Target, an alpha/beta fold hydrolase from Bacillota (the sequence may be one domain of it): MGVSQGGMIAQHLAIDYPDMVEKLVLAVSILKPNDVFYNTISRWVELAKTTDYKNLIIDTCESTYTTKRLKLYRLIYPILSKVGKPKDFDRFLIQTKSCVTHNTYNELQEIKCPTLIAGGENDKIVGKEASEEMAKKISGSKLIIYKEFGHGAYEESKSFNQQVIGFLK

Starting binder, a 76-residue minibinder: MSSEERFLEAARDIAERFGIPPEDVRPLDPSELEELSRLLSPDGGPFSFAFRVDGFVLLFRFDPERGRPTIVPFRR

Modelled complex:
């Protein structure tokens, strides 16, 4: 959630303060809610409202990471029944409400600076289509879709940091 | 107003729209900024400043010839 939300903040910075933004990197972000995002956030909000913190953690992990990474994480799922309310839970609810109202569809084309857009092919939180849609709206942007990765592509892909560094030069 | 102060105010303005209180948008320590600058910008020079926004960092590189920073969201 944090990096996609950071991308939403970065979109608004580039739109509202264009003299402050020379280059932009949008990783696993979205310009407005789509069906994938709405469905995922709705599941998380419902799990949070019913205080089902075990399944909230599980759903978040299953939605974010590759099967390879999940093989390790799944080993700990049975003991999660003893996990209580996460410390930052109330902030999570506020942030998810803000994310579902995020919509730059009518303004995103105003971004004229060089922009790199990175998404995961198997992204179950925003969908790869979110990155593709942003690339269509931002003229001259570069799009990278990580074929083996989901929403956690910026964390799991070995090439992400190098490609960002190469773009920022 | 300095460029850093302008960016901090802009970042706080936008972050409030996402439920992030102003106190959670704060400058990085100079040593942390220097470390990230070496890692992420070997050819483009150091980042001029950075702000921690909740669980991620906004990095700004000031190009003195253009007067505008580069924005890169970065999770730590």
């Amino acid at each position: 959630m944090g990096v996609s939300q950071g991308g939403m903040i970065a979109q608004h910075l580039a739109i509202d303060y264009p003299d402050m933004v020379e280059k932009l990197v949008l990783a696993v972000s979205i310009l407005k809610p789509n069906d994938v995002f709405y469905n995922t956030i709705s599941r998380w909000v419902e799990l949070a409202k019913t205080t089902d913190y075990k399944n909230l953690i599980i759903d978040t992990c299953e939605s974010t990471y590759t099967t390879k990474r999940l093989k390790l994480y799944r080993l700990i799922y049975p003991i999660l029944s003893k996990v209580g309310k996460p410390k930052d839970f109330d902030r999570f609810l506020i942030q998810t409400k803000s994310c579902v109202t995020h919509n730059t569809y009518n303004e995103l084309q105003e971004i004229k600076c060089p922009t790199l857009i990175a998404g995961g092919e198997n992204d179950k939180i925003v969908g790869k289509e979110a990155s593709e849609e942003m690339a269509k709206k931002i003229s001259g942007s570069k799009l990278i879709i990580y074929k083996e990765f989901g929403h956690g592509a910026y964390e799991e892909s070995k090439s992400f940091n190098q490609q960002v560094i190469g773009f920022l030069k | 107003m300095s460029s850093e102060e302008r960016f901090l105010e802009a970042a706080r303005d936008i972050a409030e729209r996402f439920g992030i209180p102003p106190e959670d948008v704060r400058p990085l320590d100079p040593s942390e900024l220097e470390e990230l600058s070496r890692l992420l910008s070997p050819d483009g020079g150091p980042f001029s400043f950075a702000f921690r926004v909740d669980g991620f960092v906004l990095l700004f590189r000031f190009d003195p010839e253009r007067g505008r920073p580069t924005i890169v969201p970065f999770r730590r």

Every effect on binding described here comes from a computed score of the interface, and the structures are modelled too; nothing has been measured.

## Variant 1: positions 7 and 46

Two replacements come together: F to M at position 7, in the binder's first helix, and P to L at position 46, in a loop. F7 rests against the target's M20, while P46 has no lasting contact with the target.

Predicted affinity rises, and this variant becomes the best design so far. M7 now reaches the target's L13 as well as M20, while L46 still finds no steady partner. Elsewhere, the binder's R66 forms a salt bridge with the target's E22. Methionine's flexible, nonpolar side chain may suit this greasy patch, but the pair leaves each replacement's share unknown.

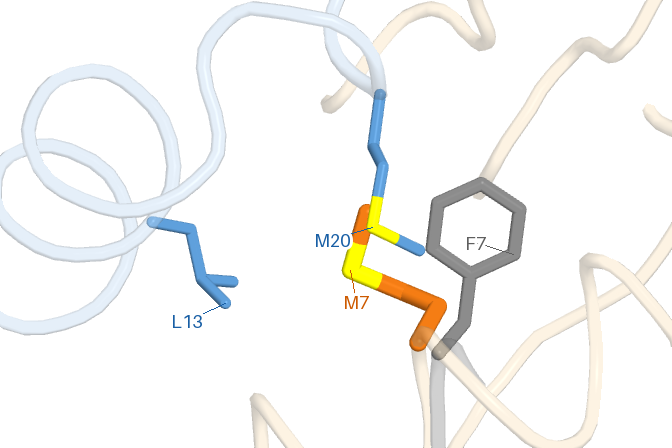
F to M at position 7, with the old side chain in gray, the new one in orange and the target's L13 and M20 in blue. Only one of the repeated predictions is pictured each time, with dashes for its possible hydrogen bonds; the text counts only contacts that most of the models share.

## Variant 2: position 70

The replacement is T to S at position 70, on the binder's third strand. T70 lies against the target's K23 and L168.

The predicted effect is positive and large, so S70 is carried forward. Its side chain hydrogen-bonds to the backbone of K23 and keeps touching that residue, though it gives up L168. Further off, L39's backbone gains a hydrogen bond to the target's N161. Serine is smaller than threonine but still has a hydroxyl, which may let it fit closely beside the target's strand.

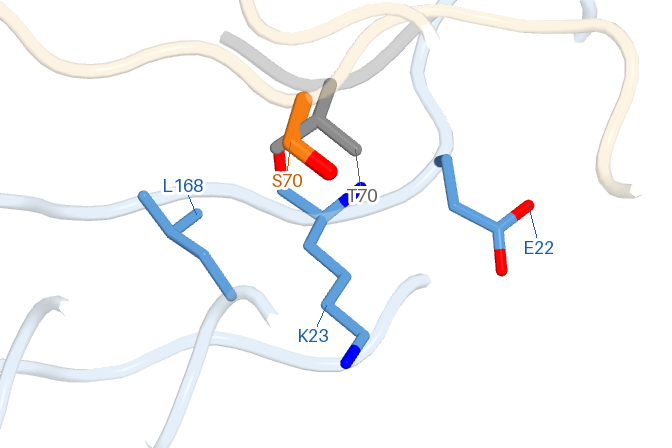
T to S at position 70, with the target's E22, K23 and L168.

## Variant 3: position 11

Here A becomes L at position 11, in the first helix. A11 only grazes the target's L13.

This variant is predicted to diminish binding greatly, and A11 stays. L11 adds no more than a light brush with the target's I9. Meanwhile S70 loses its hydrogen bond to the backbone of K23, and R75 loses its contact with the target's Y154. The added bulk seems to earn little here, though the contacts do not fully explain so large a drop.

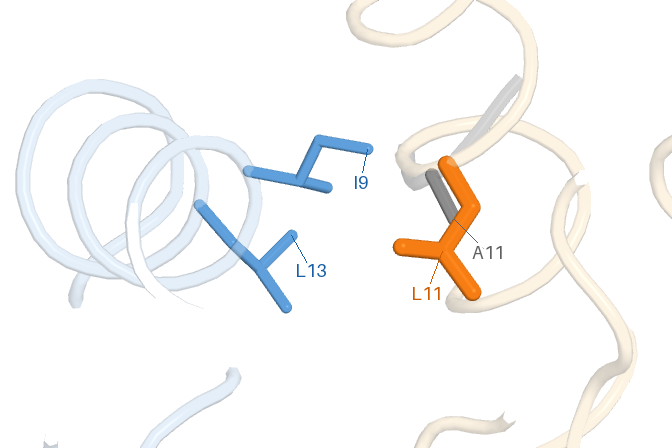
A to L at position 11, with the target's I9 and L13.

## Variant 4: positions 56 and 66

Two replacements are made: F to N at position 56, on the second strand, and R to F at position 66, in a loop. F56 presses against the target's G2, Q5, G6 and I9. R66 holds a salt bridge with the target's E22, but also sits near the like-charged K23.

Predicted affinity falls steeply, and the best design so far is unchanged. Neither N56 nor F66 keeps a steady contact with the target. A small polar amide is a poor stand-in for a large aromatic ring, which may account for part of the loss, but the two replacements cannot be separated here.

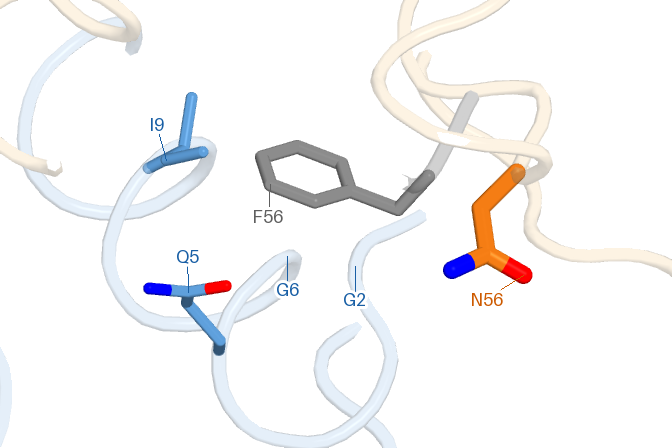
F to N at position 56, with the target's G2, Q5, G6 and I9.

## Variant 5: position 54

D is replaced by N at position 54, in a loop. D54 forms a salt bridge with the target's R91 and a hydrogen bond to its Q95.

Binding is predicted to weaken, so D54 remains. N54 only skims R91 and Q95, and S70's hydrogen bond to the backbone of K23 disappears as well. Asparagine is close to aspartate in size but carries no charge, so the lost salt bridge is a plausible reason.

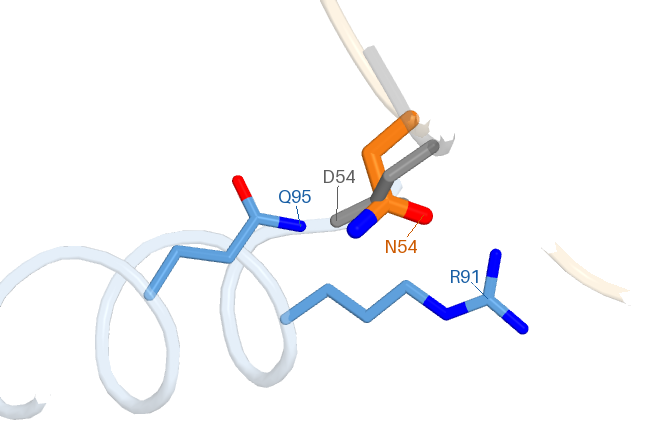
D to N at position 54, with the target's R91 and Q95.

## Variant 6: position 56

F gives way to L at position 56, this time alone. As before, F56 covers the target's G2, Q5, G6 and I9.

The predicted effect is strongly negative, and F56 stays. The modelled placement of this variant is too uncertain for its contacts to be read, so they cannot explain the result. Leucine is nonpolar too, but smaller and without a ring, which hints that greasiness alone may not be enough at this position.

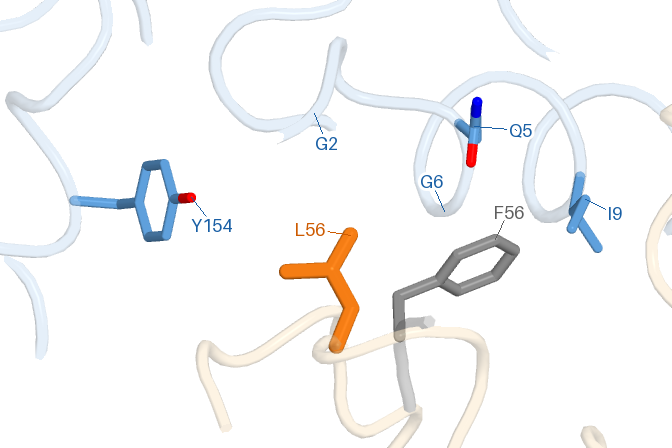
F to L at position 56, with the target's G2, Q5, G6, I9 and Y154.

## Variant 7: position 47

The replacement is F to L at position 47, in a loop. F47 leans against the target's L168.

Predicted affinity drops by a large margin, and the variant is set aside. L47 has no steady contact with the target. Other contacts go too: S41 leaves the target's I165, and F56 leaves I9. The smaller side chain, lacking an aromatic ring, may simply cover too little of L168.

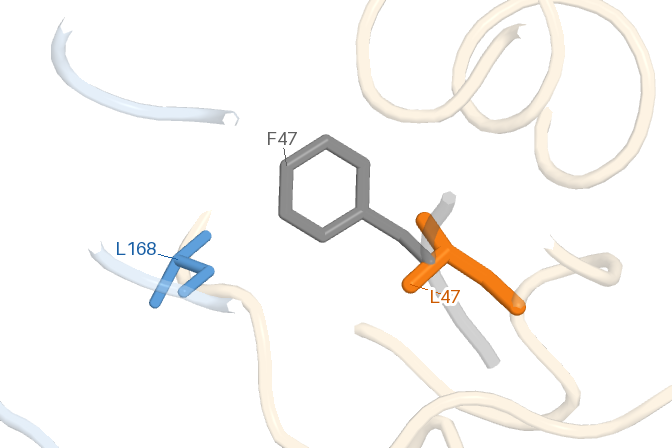
F to L at position 47, with the target's L168.

## Variant 8: positions 24 and 72

Two replacements arrive together: D to E at position 24, in a loop, and V to A at position 72, on the third strand. D24 lightly touches the target's R91, while V72 nestles against V25, V164 and L168.

The pair is predicted to diminish binding, so D24 and V72 are kept. E24 does form a salt bridge with R91, but A72 touches only V25. Alanine's smaller nonpolar surface is a likely cost, although no variant tests either replacement alone.

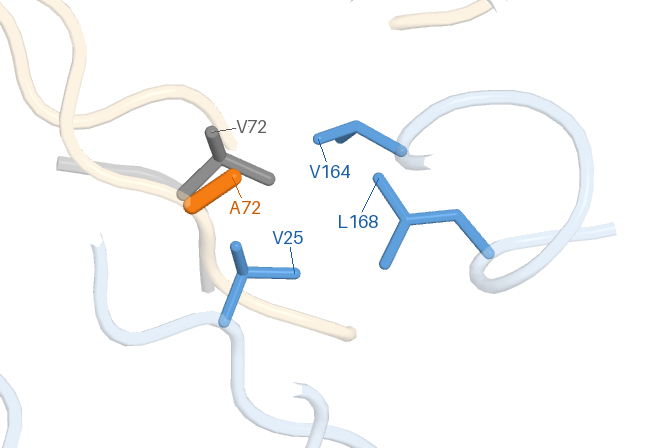
V to A at position 72, with the target's V25, V164 and L168.

## Variant 9: positions 14 and 54

I becomes V at position 14, in the first helix, and D becomes P at position 54. I14 sits among the target's I9, H12, L13 and Y17; D54 has its salt bridge with R91 and its hydrogen bond to Q95.

Predicted affinity increases, and both replacements are carried forward. V14 keeps I9, H12 and L13 but releases Y17. P54 still lies against R91, and its backbone hydrogen-bonds to Q95. The gain comes without a charge at position 54, so the salt bridge is evidently not indispensable to the prediction. Which replacement helps remains open.

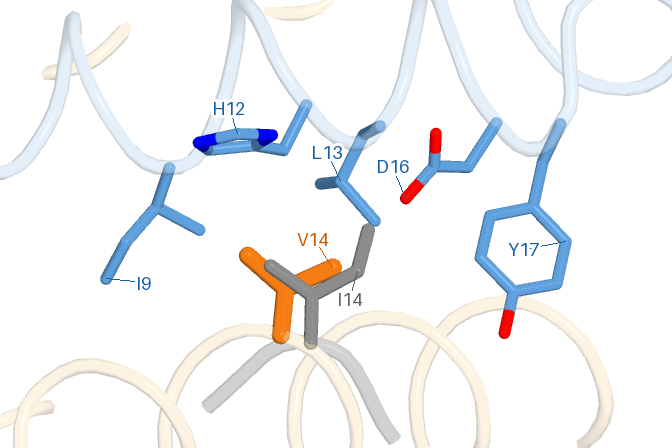
I to V at position 14, with the target's I9, H12, L13, D16 and Y17.

## Variant 10: positions 20 and 41

This variant combines I to S at position 20 with S to M at position 41, both in loops. I20 rests on the target's Q95, and S41 on its I165.

Predicted affinity decreases sharply, and the best design so far stands. S20 merely brushes the target's Q5, while M41 still touches I165. P54 also loses its backbone hydrogen bond to Q95. Trading a large nonpolar side chain for a small polar one at position 20 may hurt, but the pair does not isolate it.

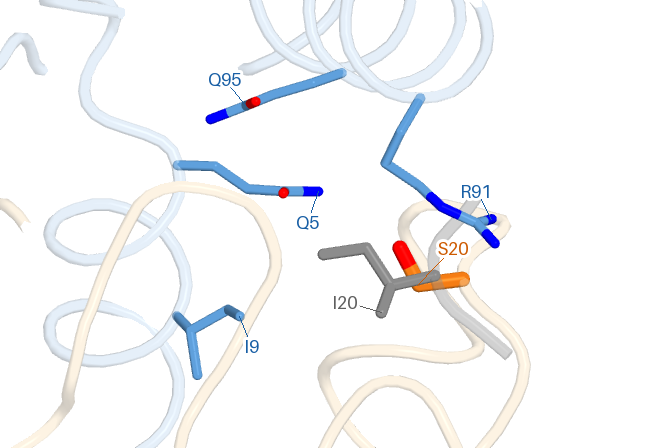
I to S at position 20, with the target's Q5, I9, R91 and Q95.

## Variant 11: position 66

R is replaced by F at position 66, now without any other change. R66 touches the target's E22 and forms a salt bridge with it.

Predicted affinity is essentially unchanged, and R66 is retained. F66 still lies against E22, so contact with its nonpolar ring may offset the lost charge pairing. In the earlier pair with N56, the larger share of the loss therefore probably belongs to position 56, though the surrounding design has since changed.

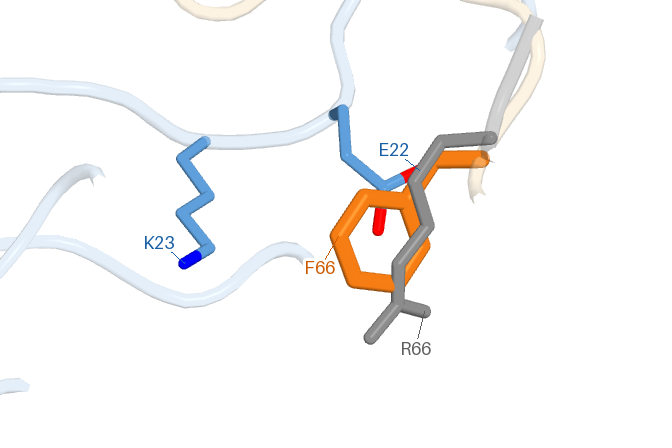
R to F at position 66, with the target's E22 and K23.

## Variant 12: position 70

S is exchanged for N at position 70. S70's side chain hydrogen-bonds to the backbone of K23 and also rests against that residue.

The variant is predicted to weaken binding severely, so S70 stays. N70 makes no steady contact with the target, and L39's backbone loses its hydrogen bond to N161. Asparagine is polar like serine but larger, so size may matter here as much as polarity.

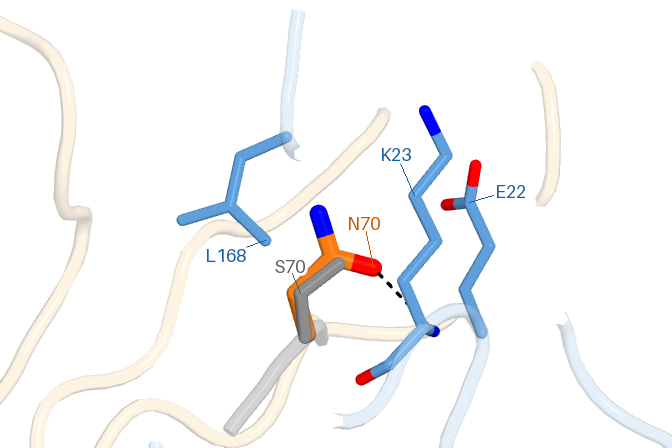
S to N at position 70, with the target's E22, K23 and L168.

## Variant 13: position 69

P turns into V at position 69, on the third strand. P69 shares a backbone-to-backbone hydrogen bond with the target's E22.

This replacement is predicted to boost binding by a wide margin, and V69 joins the best design so far. The backbone pairing now includes M20 as well as E22. L40 meets the target's V164 and I165, and L46 reaches L168. Valine is far better suited than proline to a paired strand, which is a likely reason for the gain.

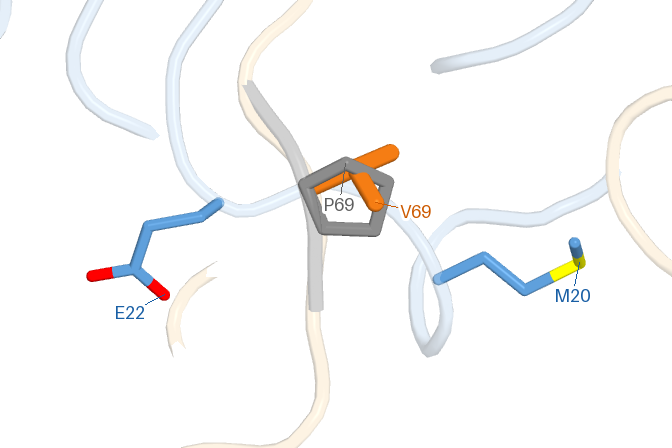
P to V at position 69, with the target's M20 and E22.

## Variant 14: position 56

The replacement is F to R at position 56. F56 again covers the target's G2, Q5, G6 and I9.

The predicted effect is negative, and F56 remains. R56's side chain hydrogen-bonds to the target's S4 and to the backbone of A27, and it touches Y154. F18, however, loses its contact with Q5 and its backbone hydrogen bond to S98. The new polar contacts apparently do not repay the loss of the aromatic ring.

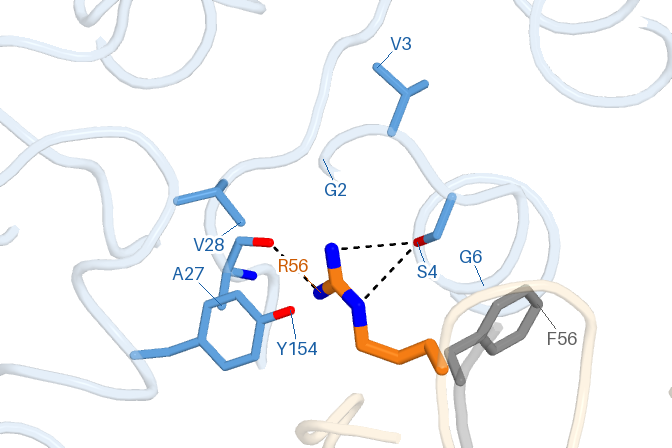
F to R at position 56, with the target's G2, V3, S4, G6, A27, V28 and Y154.

## Variant 15: position 55

G is replaced by Y at position 55, in a loop. G55 has only a fleeting contact with the target's G2.

There is no meaningful change in predicted affinity, and G55 is kept. Y55 hydrogen-bonds through its side chain to the backbone of D88 and lies against F92 and Q95. The contacts do not show why these additions bring no gain.

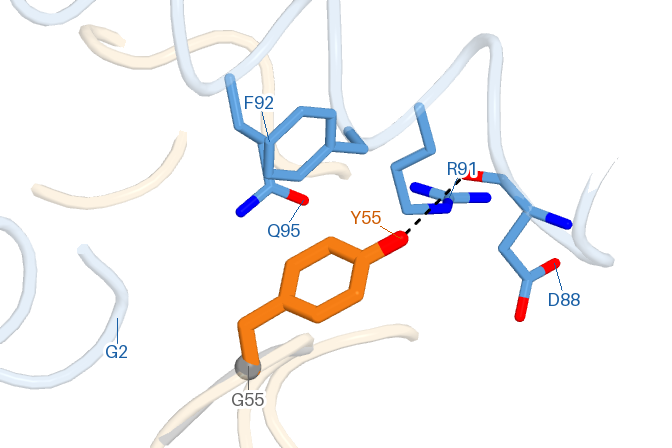
G to Y at position 55, with the target's G2, D88, R91, F92 and Q95.

## Variant 16: positions 46 and 70

L goes back to P at position 46, and S back to T at position 70. L46 touches the target's L168 and K169; S70 has its side-chain hydrogen bond to the backbone of K23.

Predicted affinity falls, and both replacements are rejected. P46 has no steady contact, and T70 still rests on K23 but without the hydrogen bond. Either loss could contribute, and the pair does not say which matters more.

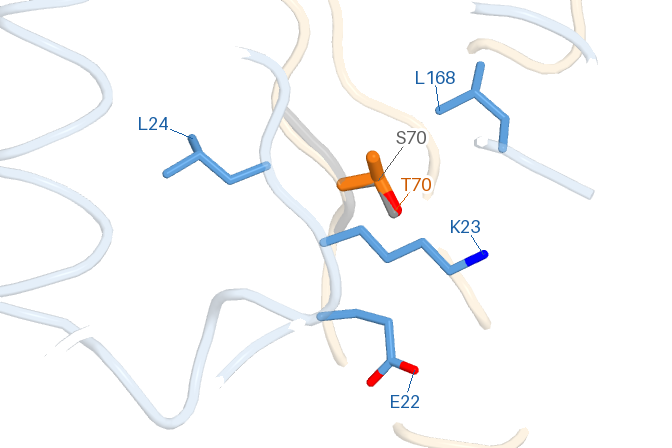
S to T at position 70, with the target's E22, K23, L24 and L168.

## The best design and its lessons

The best design overall is the one that gained V69. It carries M7, V14, L46, P54, V69 and S70, and its predicted affinity is far above that of the starting binder.

Final binder: MSSEERMLEAARDVAERFGIPPEDVRPLDPSELEELSRLLSPDGGLFSFAFRVPGFVLLFRFDPERGRVSIVPFRR

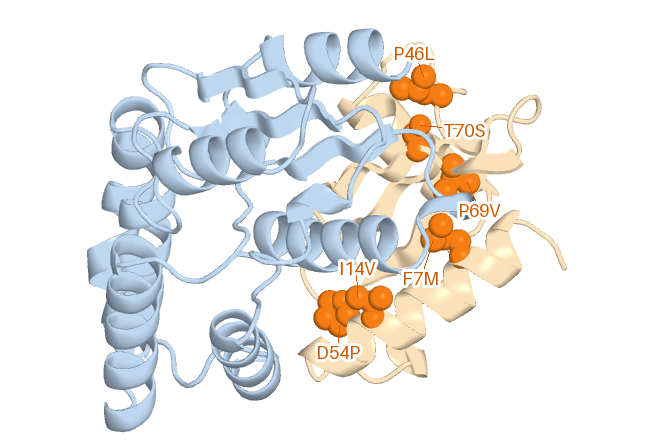
The whole final complex, with the target in pale blue, the binder in pale orange and the side chains that differ from the start as orange spheres.

The predictions favor a binder that covers this target's greasy surfaces and pairs closely with its strand. Position 56 calls for phenylalanine over G2, Q5, G6 and I9: leucine and arginine each do worse there, as does asparagine in a pair. Position 47 likewise favors phenylalanine, against L168.

Along the target's E22 and K23, position 69 favors valine over proline, and position 70 favors a small hydroxyl side chain. Serine beats threonine and asparagine there, though its return to threonine was tested only in a pair. Position 11 is best left as small alanine.

Other lessons are less certain because replacements came together. Methionine at 7, valine at 14, and leucine at 46 belong to favorable pairs, while valine at 72 and isoleucine at 20 look worth keeping. At position 54, asparagine is unfavorable but proline is acceptable alongside V14. The salt bridge from R66 to E22 seems replaceable by phenylalanine's contact. F18 touches many target residues, but no variant tests it.

What to avoid, on these predictions, is shrinking or polarizing the side chains over greasy patches, adding bulk at position 11, and assuming that a new hydrogen bond or salt bridge must improve binding.